Scientist: This site on the DUF4258 domain-containing protein from Vogesella sp. EB mixes exposed hydrophobic strands with many arginines. How does a small helical binder cover the greasy parts while accommodating so much positive charge?

The target is: MIISSPHALANHPLVPHAWQRMQQRGIPPELVEQVLRYGRVIYARGLQFRVIGRKEVDFFASRGINLRAAEGVHVLVQADGSVLTTYRNHNLRAIRPCKRKHAMHH

The starting minibinder is: SERERRFFRLYIRWAELVNAGQMKSPEATSLFEQMDDIDGDGELFLRALRDPRRFGVGSRFYREMNAQ

Co-folded model of the target and the binder:
């Protein structure tokens, strides 16, 4: 099994379907990596939805990290760490968390 | 729409398999890929996830889909 990714995606290998959708949807691997690294995480039905929204773009811009190109990109990660798919959707209100704990940490 | 109805029928079956611990089965994988092909921006998938009462087994939406 070839596990290597073109970038620092070794911890989250893309299944063949995800590679096809990334190409078809015009989402370069660099953006997928940014979402995996800096995106907020929403758990639903045993999946992780990693998403970069406006808050992430603004927060990381103040730290010198430009995430504007990744705004709206979603990366769906299953329990074994692999990426099932990726897509763009700028309507982030549709992904409001079903439950939120006071789990903010420093 | 017919596209949305097709998506949600696939989603209901996929969700049943997920609840049964069969997310990685060939059937669940095929269902997910079909759903993802229909729903290129993830809008329908996220809508279904936000409303499990409406899109789960025994839901009103499920009954309406089966009545057609």
């Amino acid at each position: 099994m070839i596990i290597s990714s073109p970038h620092a995606l070794a911890n989250h290998p893309l299944v063949p379907h995800a590679w096809q959708r990334m190409q078809q949807r015009g989402i370069p691997p660099e953006l997928v990596e940014q979402v995996l690294r800096y995106g907020r995480v929403i758990y639903a039905r045993g999946l992780q939805f990693r998403v970069i929204g406006r808050k992430e773009v603004d927060f990381f811009a103040s730290r010198g990290i430009n995430l504007r190109a990744a705004e709206g990109v979603h990366v769906l990660v299953q329990a074994d760490g692999s990426v099932l798919t990726t897509y763009r959707n700028h309507n982030l209100r549709a992904i409001r968390p079903c439950k939120r704990k006071h789990a903010m940490h420093h | 729409s017919e596209r949305e109805r097709r998506f949600f029928r696939l989603y209901i079956r996929w969700a049943e398999l997920v609840n049964a611990g069969q997310m990685k089965s060939p059937e669940a994988t095929s269902l997910f890929e079909q759903m993802d092909d229909i729903d290129g921006d993830g809008e329908l998938f996220l809508r279904a996830l936000r409303d499990p009462r409406r899109f789960g087994v025994g839901s009103r939406f499920y009954r309406e889909m089966n009545a057609q």

Colleague: We can compare replacements with the working design, the best so far. Every structure and binding effect here is computed rather than measured.

Scientist: The first round is Y to W at position 11, in the binder's first helix, where tyrosine hydrogen-bonds to target R45. Does that reduce predicted affinity?

Colleague: Yes, it reduces it, and the variant has no reliable placement on the target. Tryptophan is bulkier and lacks the hydroxyl, so it may suit that arginine less well.

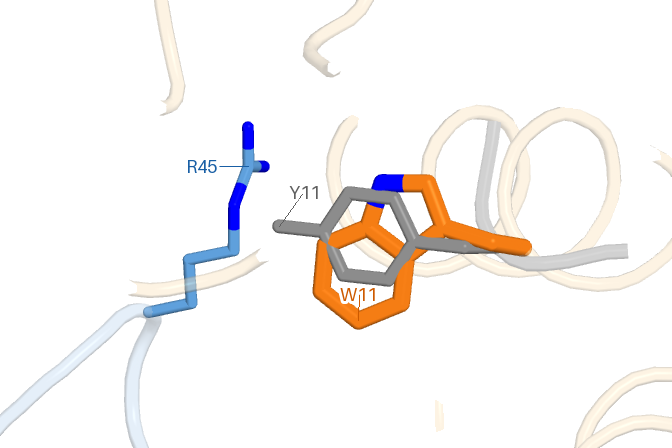
Y to W at position 11 beside target R45, with the old side chain gray, the new one orange and target residues blue. In every panel, a dashed line is a polar contact in that particular model; a bond that most other predictions lack is treated as absent in the text.

Scientist: Next is G to P at position 40, a loop residue that grazes target R25 and Y87. I claim the variant and the working design bind about equally. True or false?

Colleague: False; the variant is predicted to bind better, and P40 is carried forward. Proline grazes the same residues, so contacts don't explain the gain. It may stiffen the loop in a useful shape.

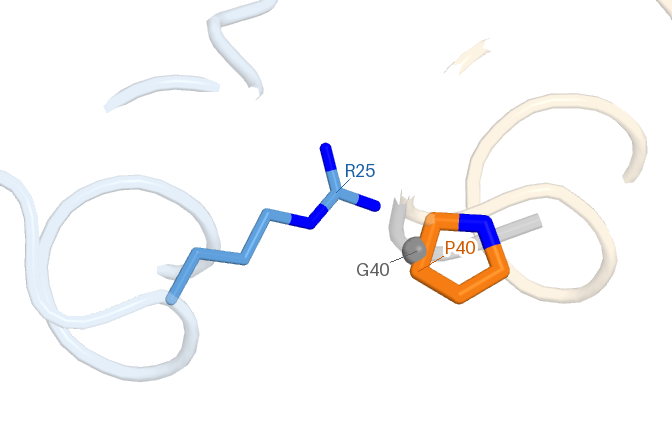
G to P at position 40, with target R25.

Scientist: Take L to E at position 49, in the third helix, where leucine rests against target A44, R45 and F49. Is it correct to say this outperforms the working design?

Colleague: Incorrect; it is predicted to underperform. Glutamate touches R45 and forms a salt bridge with it, but leaves A44 and F49. An exposed ion pair apparently cannot repay the lost hydrophobic contact.

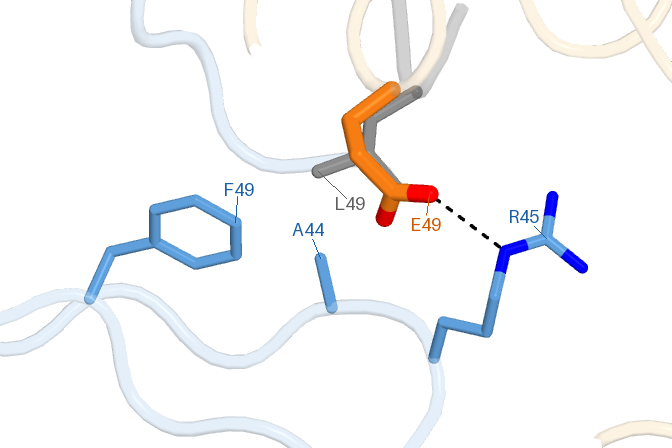
L to E at position 49, with target A44, R45 and F49.

Scientist: In the second helix, D36 nestles against target H17 and T85, hydrogen-bonding to both, and holds R25 through a salt bridge and a backbone hydrogen bond. How would D to G at position 36 change the interaction?

Colleague: It would weaken it greatly, by prediction, leaving no dependable pose. Glycine removes the carboxylate that probably ties this polar cluster together, and may also loosen the helix.

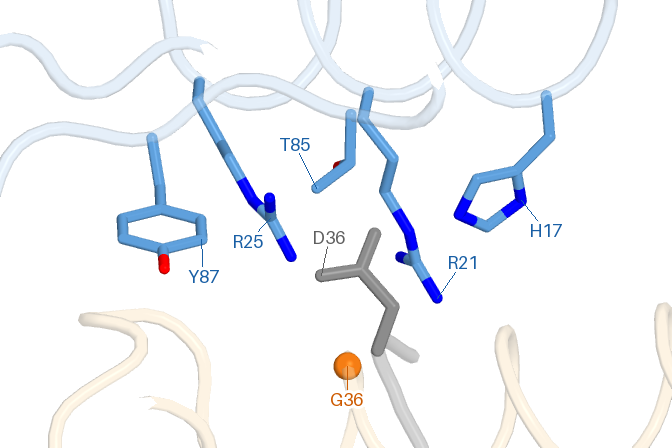
D to G at position 36, with target H17, R21, R25, T85 and Y87.

Scientist: Now M to A at position 23, P to I at 40, and L to V at 46. Loop residue M23 lies against target G46 and L47, P40 skims R25 and Y87, and third-helix L46 meets F49 and A94. Is binding worse or better?

Colleague: Worse, as modelled. A23 has no lasting contact, I40 still skims the same residues, and V46 only brushes target F49 and Y87. Binder D36 gains a salt bridge to target R21. Shorter hydrophobic side chains or the lost proline could be responsible; this round cannot separate them.

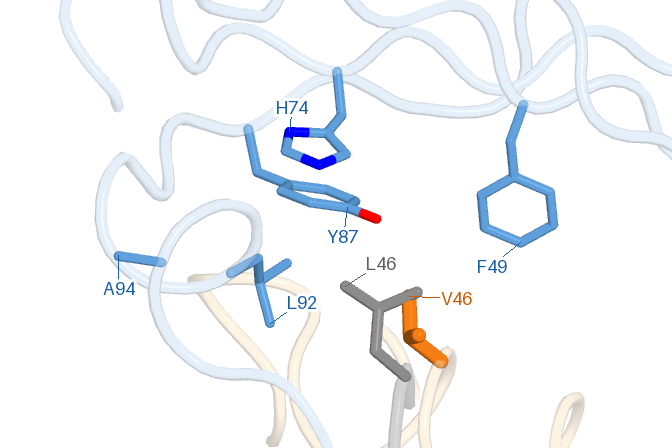
L to V at position 46, with target F49, H74, Y87, L92 and A94.

Scientist: Consider M to T at position 23, D to Y at 41, and R to T at 50. M23 contacts target G46 and L47, loop residue D41 makes a backbone hydrogen bond with N89, and third-helix R50 leans on C98. Does this reduce affinity?

Colleague: Yes, predicted affinity falls. T23 just reaches target Q78, Y41 brushes Y87, R88 and N89 without that bond, and T50 has no steady partner. Binder L46 also loses target A94. These losses may add up, with no single culprit identifiable.

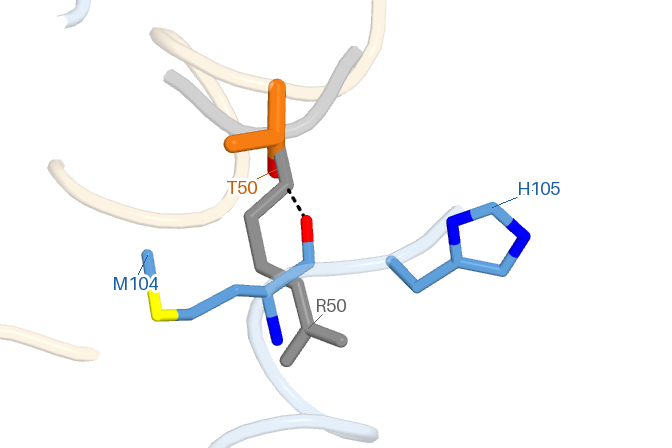
R to T at position 50, with target M104 and H105 and the old binder laid onto the new pose.

Scientist: Then E to S at position 33, in the second helix, with R to E at 50. The old residues touch target H17 and C98, respectively. True or false: binding stays about equal?

Colleague: False; it is predicted to be far worse, with no trustworthy arrangement of the complex. Serine may be too short to cover H17, or the charge reversal may disrupt the third helix's surroundings. Either could matter.

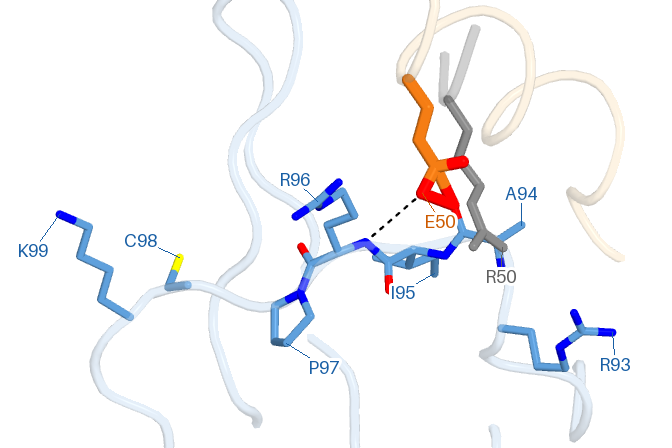
R to E at position 50, with the target stretch from R93 to K99, including C98.

Scientist: What about E to Y at position 33 alone, again changing the residue against target H17? Is it correct that this outperforms the working design?

Colleague: Incorrect; predicted performance is on par, so E33 stays. Tyrosine also lies against H17, and binder D36 gains a salt bridge to target R21. Position 33 apparently needs no negative charge, at least when another sizeable side chain covers the histidine.

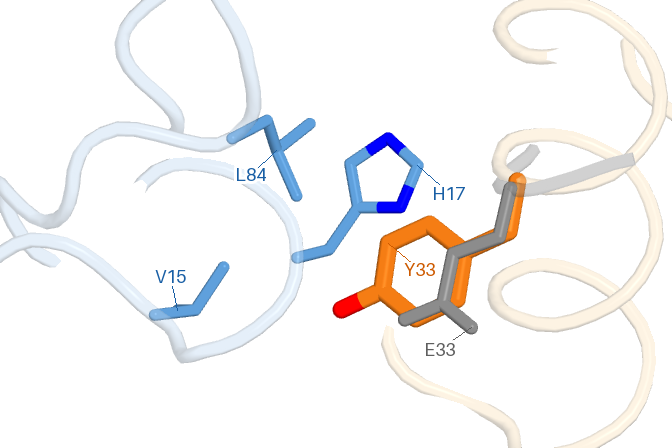
E to Y at position 33, with target V15, H17 and L84.

Scientist: Next come Y to A at position 11 and M to S at 23. Y11 hydrogen-bonds to target R45, and M23 sits against G46 and L47. How would the interaction change?

Colleague: The prediction is a severe weakening, with no convincing pose. Both replacements shorten side chains facing the same target turn, plausibly leaving it unsupported, though their shares are unknown.

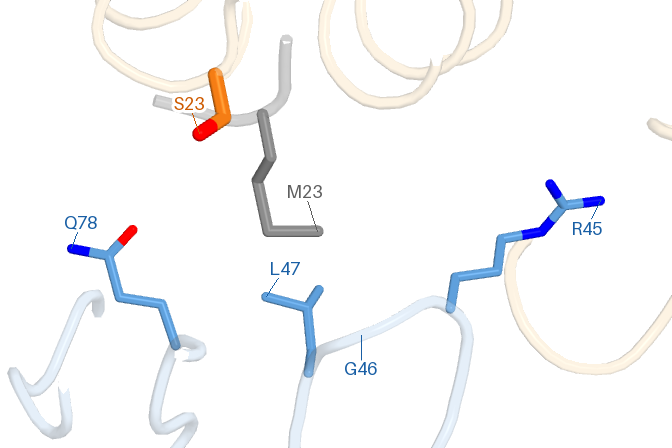
M to S at position 23, with target R45, G46, L47 and Q78.

Scientist: Try F to L at position 32 with D to A at 36. In the second helix, F32 covers target L76, L84 and T85, while D36 bonds to H17, T85 and R25. Worse or better?

Colleague: Much worse in the prediction, and the binder's placement becomes uncertain. Given the glycine result, losing the carboxylate could be enough. That leaves leucine's own effect unresolved.

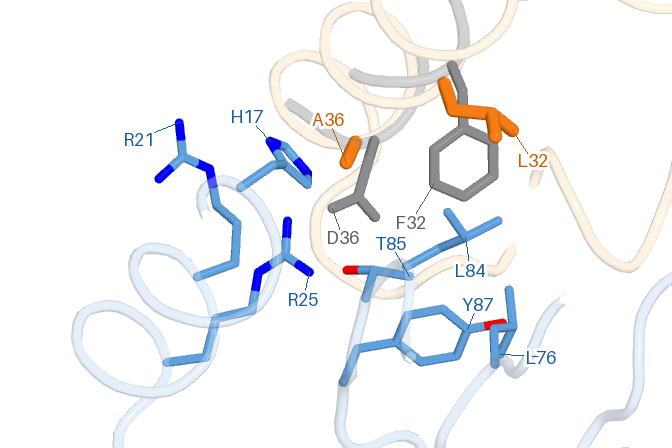
F to L at position 32 and D to A at 36, laid onto the earlier design's pose, with target H17, R21, R25, L76, L84, T85 and Y87.

Scientist: Does D to L at position 36 alone reduce affinity? The aspartate's partners are still target H17, T85 and R25.

Colleague: Yes, predicted affinity drops sharply, and no reliable pose emerges. Leucine has a similar branched shape and favors helices, but its side chain offers neither charge nor hydrogen bonds. With glycine and alanine, this points to aspartate's polar chemistry.

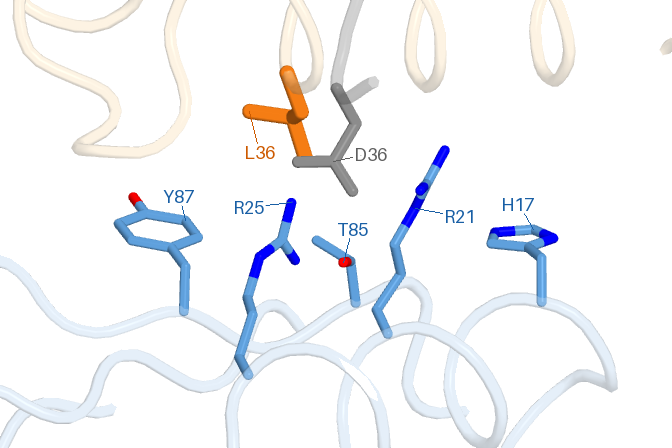
D to L at position 36, with target H17, R21, R25, T85 and Y87.

Scientist: Now Y to K at position 11, A to G at 15, and R to Q at 50. Y11 bonds to target R45, first-helix A15 grazes it, and R50 touches C98. I claim roughly equal binding. True or false?

Colleague: False; the variant is expected to bind far worse, and its position is unresolved. Lysine could repel R45, glycine could destabilize the helix, and glutamine could lose the C98 contact. None is tested alone.

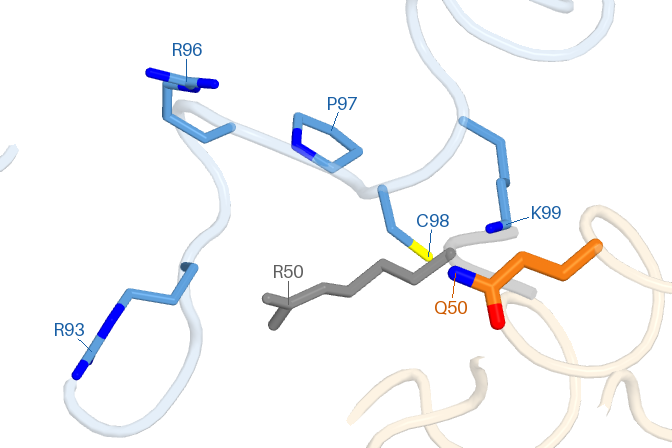
R to Q at position 50, laid onto the earlier design's pose, with target R93, R96, P97, C98 and K99.

Scientist: Take F to L at position 32 with Y to L at 62. F32 meets target L76, L84 and T85; Y62, in the fourth helix, has no regular target contact. Is it correct that this outperforms the working design?

Colleague: Correct, by prediction, and both replacements are kept. L32 settles against target L47 and L84, while L62 still has no steady contact. The binder loses K24's salt bridge to target D80, D36's close fit against H17, and L46's contact with A94, so contacts don't readily explain the gain. Neither leucine earns sole credit, but tolerating L32 further implicates A36 in the earlier pair.

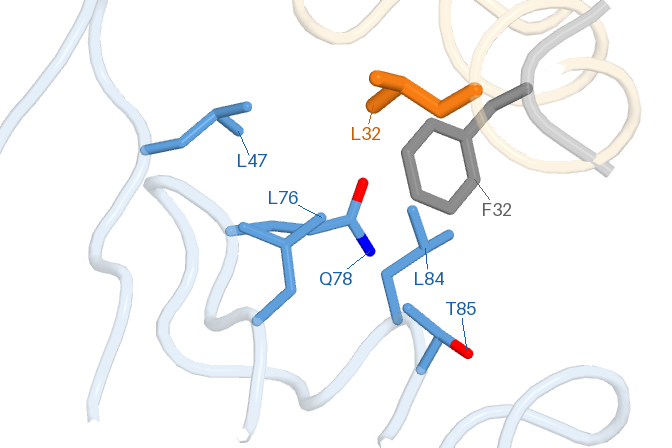
F to L at position 32, with target L47, L76, Q78, L84 and T85.

Scientist: Next are M to I at position 23, R to D at 63, and Q to V at 68. M23 now touches target G46, L47 and A79. Neither fourth-helix R63 nor terminal Q68 has a steady partner. How would the interaction change?

Colleague: It is predicted to strengthen, and all three join the working design. I23 retains target G46 and A79, and D63 forms a salt bridge with R100. V68 lies against R40 and V51 and hydrogen-bonds to R54, backbone to backbone. Binder E64 also gains target I42. Engaging the binder's tail plausibly helps, though the replacements aren't separated.

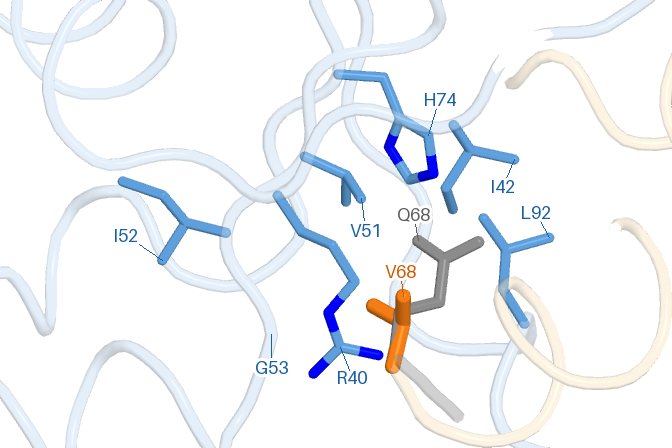
Q to V at position 68, with target R40, I42, V51, I52, G53, H74 and L92.

Scientist: Consider I to M at position 23 with D to N at 41. I23 touches target G46 and A79; D41 rests against N89 and makes a backbone hydrogen bond with it. Worse or better?

Colleague: Worse, as computed. M23 keeps only G46, and N41 preserves the bond but loses the close fit. Reduced contact, or less negative charge facing a basic target, could explain it.

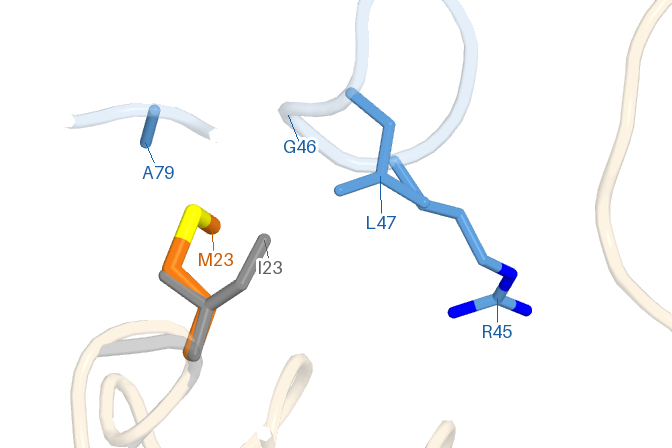
I to M at position 23, with target R45, G46, L47 and A79.

Scientist: Take I to M at position 23 and D to N at 41 again, from the same contacts, adding S to D at 59. That fourth-helix serine has no lasting target contact. Does this reduce affinity against the working design?

Colleague: Yes, the predicted loss is large, with no credible pose. The pair alone costs less, suggesting D59 adds a penalty in this background. Contacts don't explain why; it may disturb the fourth helix.

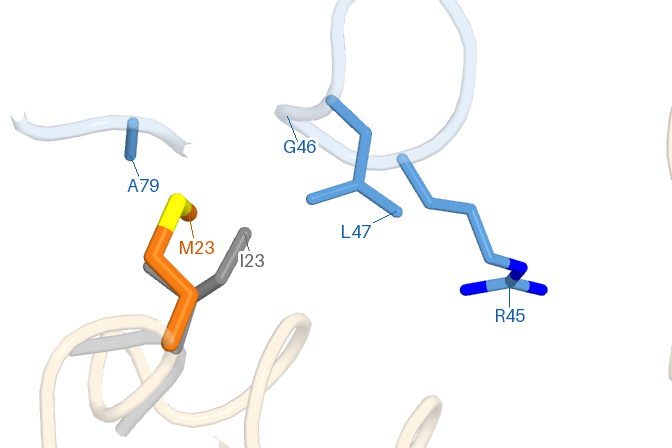
I to M at position 23, laid onto the earlier design's pose, with target R45, G46, L47 and A79.

Scientist: Which design comes out best overall?

Colleague: The one carrying I23, L32, P40, L62, D63 and V68. It is predicted to bind far better than the start, with a confidently modelled interface.

Its sequence is: SERERRFFRLYIRWAELVNAGQIKSPEATSLLEQMDDIDPDGELFLRALRDPRRFGVGSRFLDEMNAV

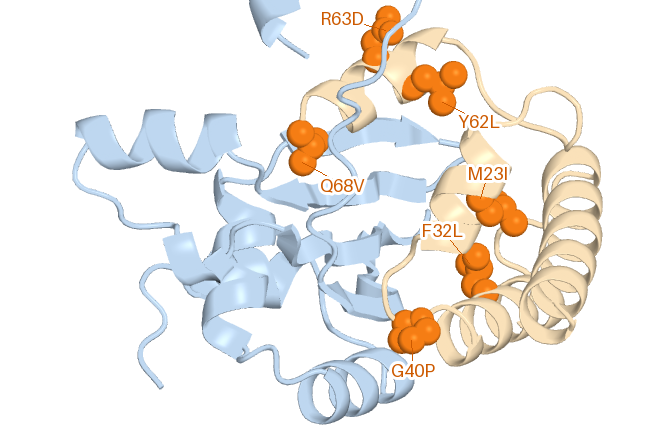
The final complex, with the target pale blue, the binder pale orange and side chains differing from the start as orange spheres.

Scientist: So what does this target want from a binder?

Colleague: The predictions favor aspartate at binder position 36, joining target H17, T85 and R25, with D37 nearby pairing with R21. They favor hydrophobic cover from binder W14, L32, F45 and L49 over the patch around target A44, L47, F49, L76 and L84. Proline suits position 40, and position 33 accepts glutamate or tyrosine against target H17.

With evidence only from combined replacements, they favor I23 at target G46 and A79, D41 at N89, and a tail placing D63 by R100 and V68 against R40 and V51. Tyrosine remains the safest choice at binder position 11, although it is not among the final modelled contacts.

The predictions argue against removing the carboxylate at 36, trading leucine at 49 for a salt bridge and, more tentatively, shrinking position 23 or putting aspartate at 59. Even on this arginine-rich target, an acid seems useful only where it fits without sacrificing hydrophobic contact.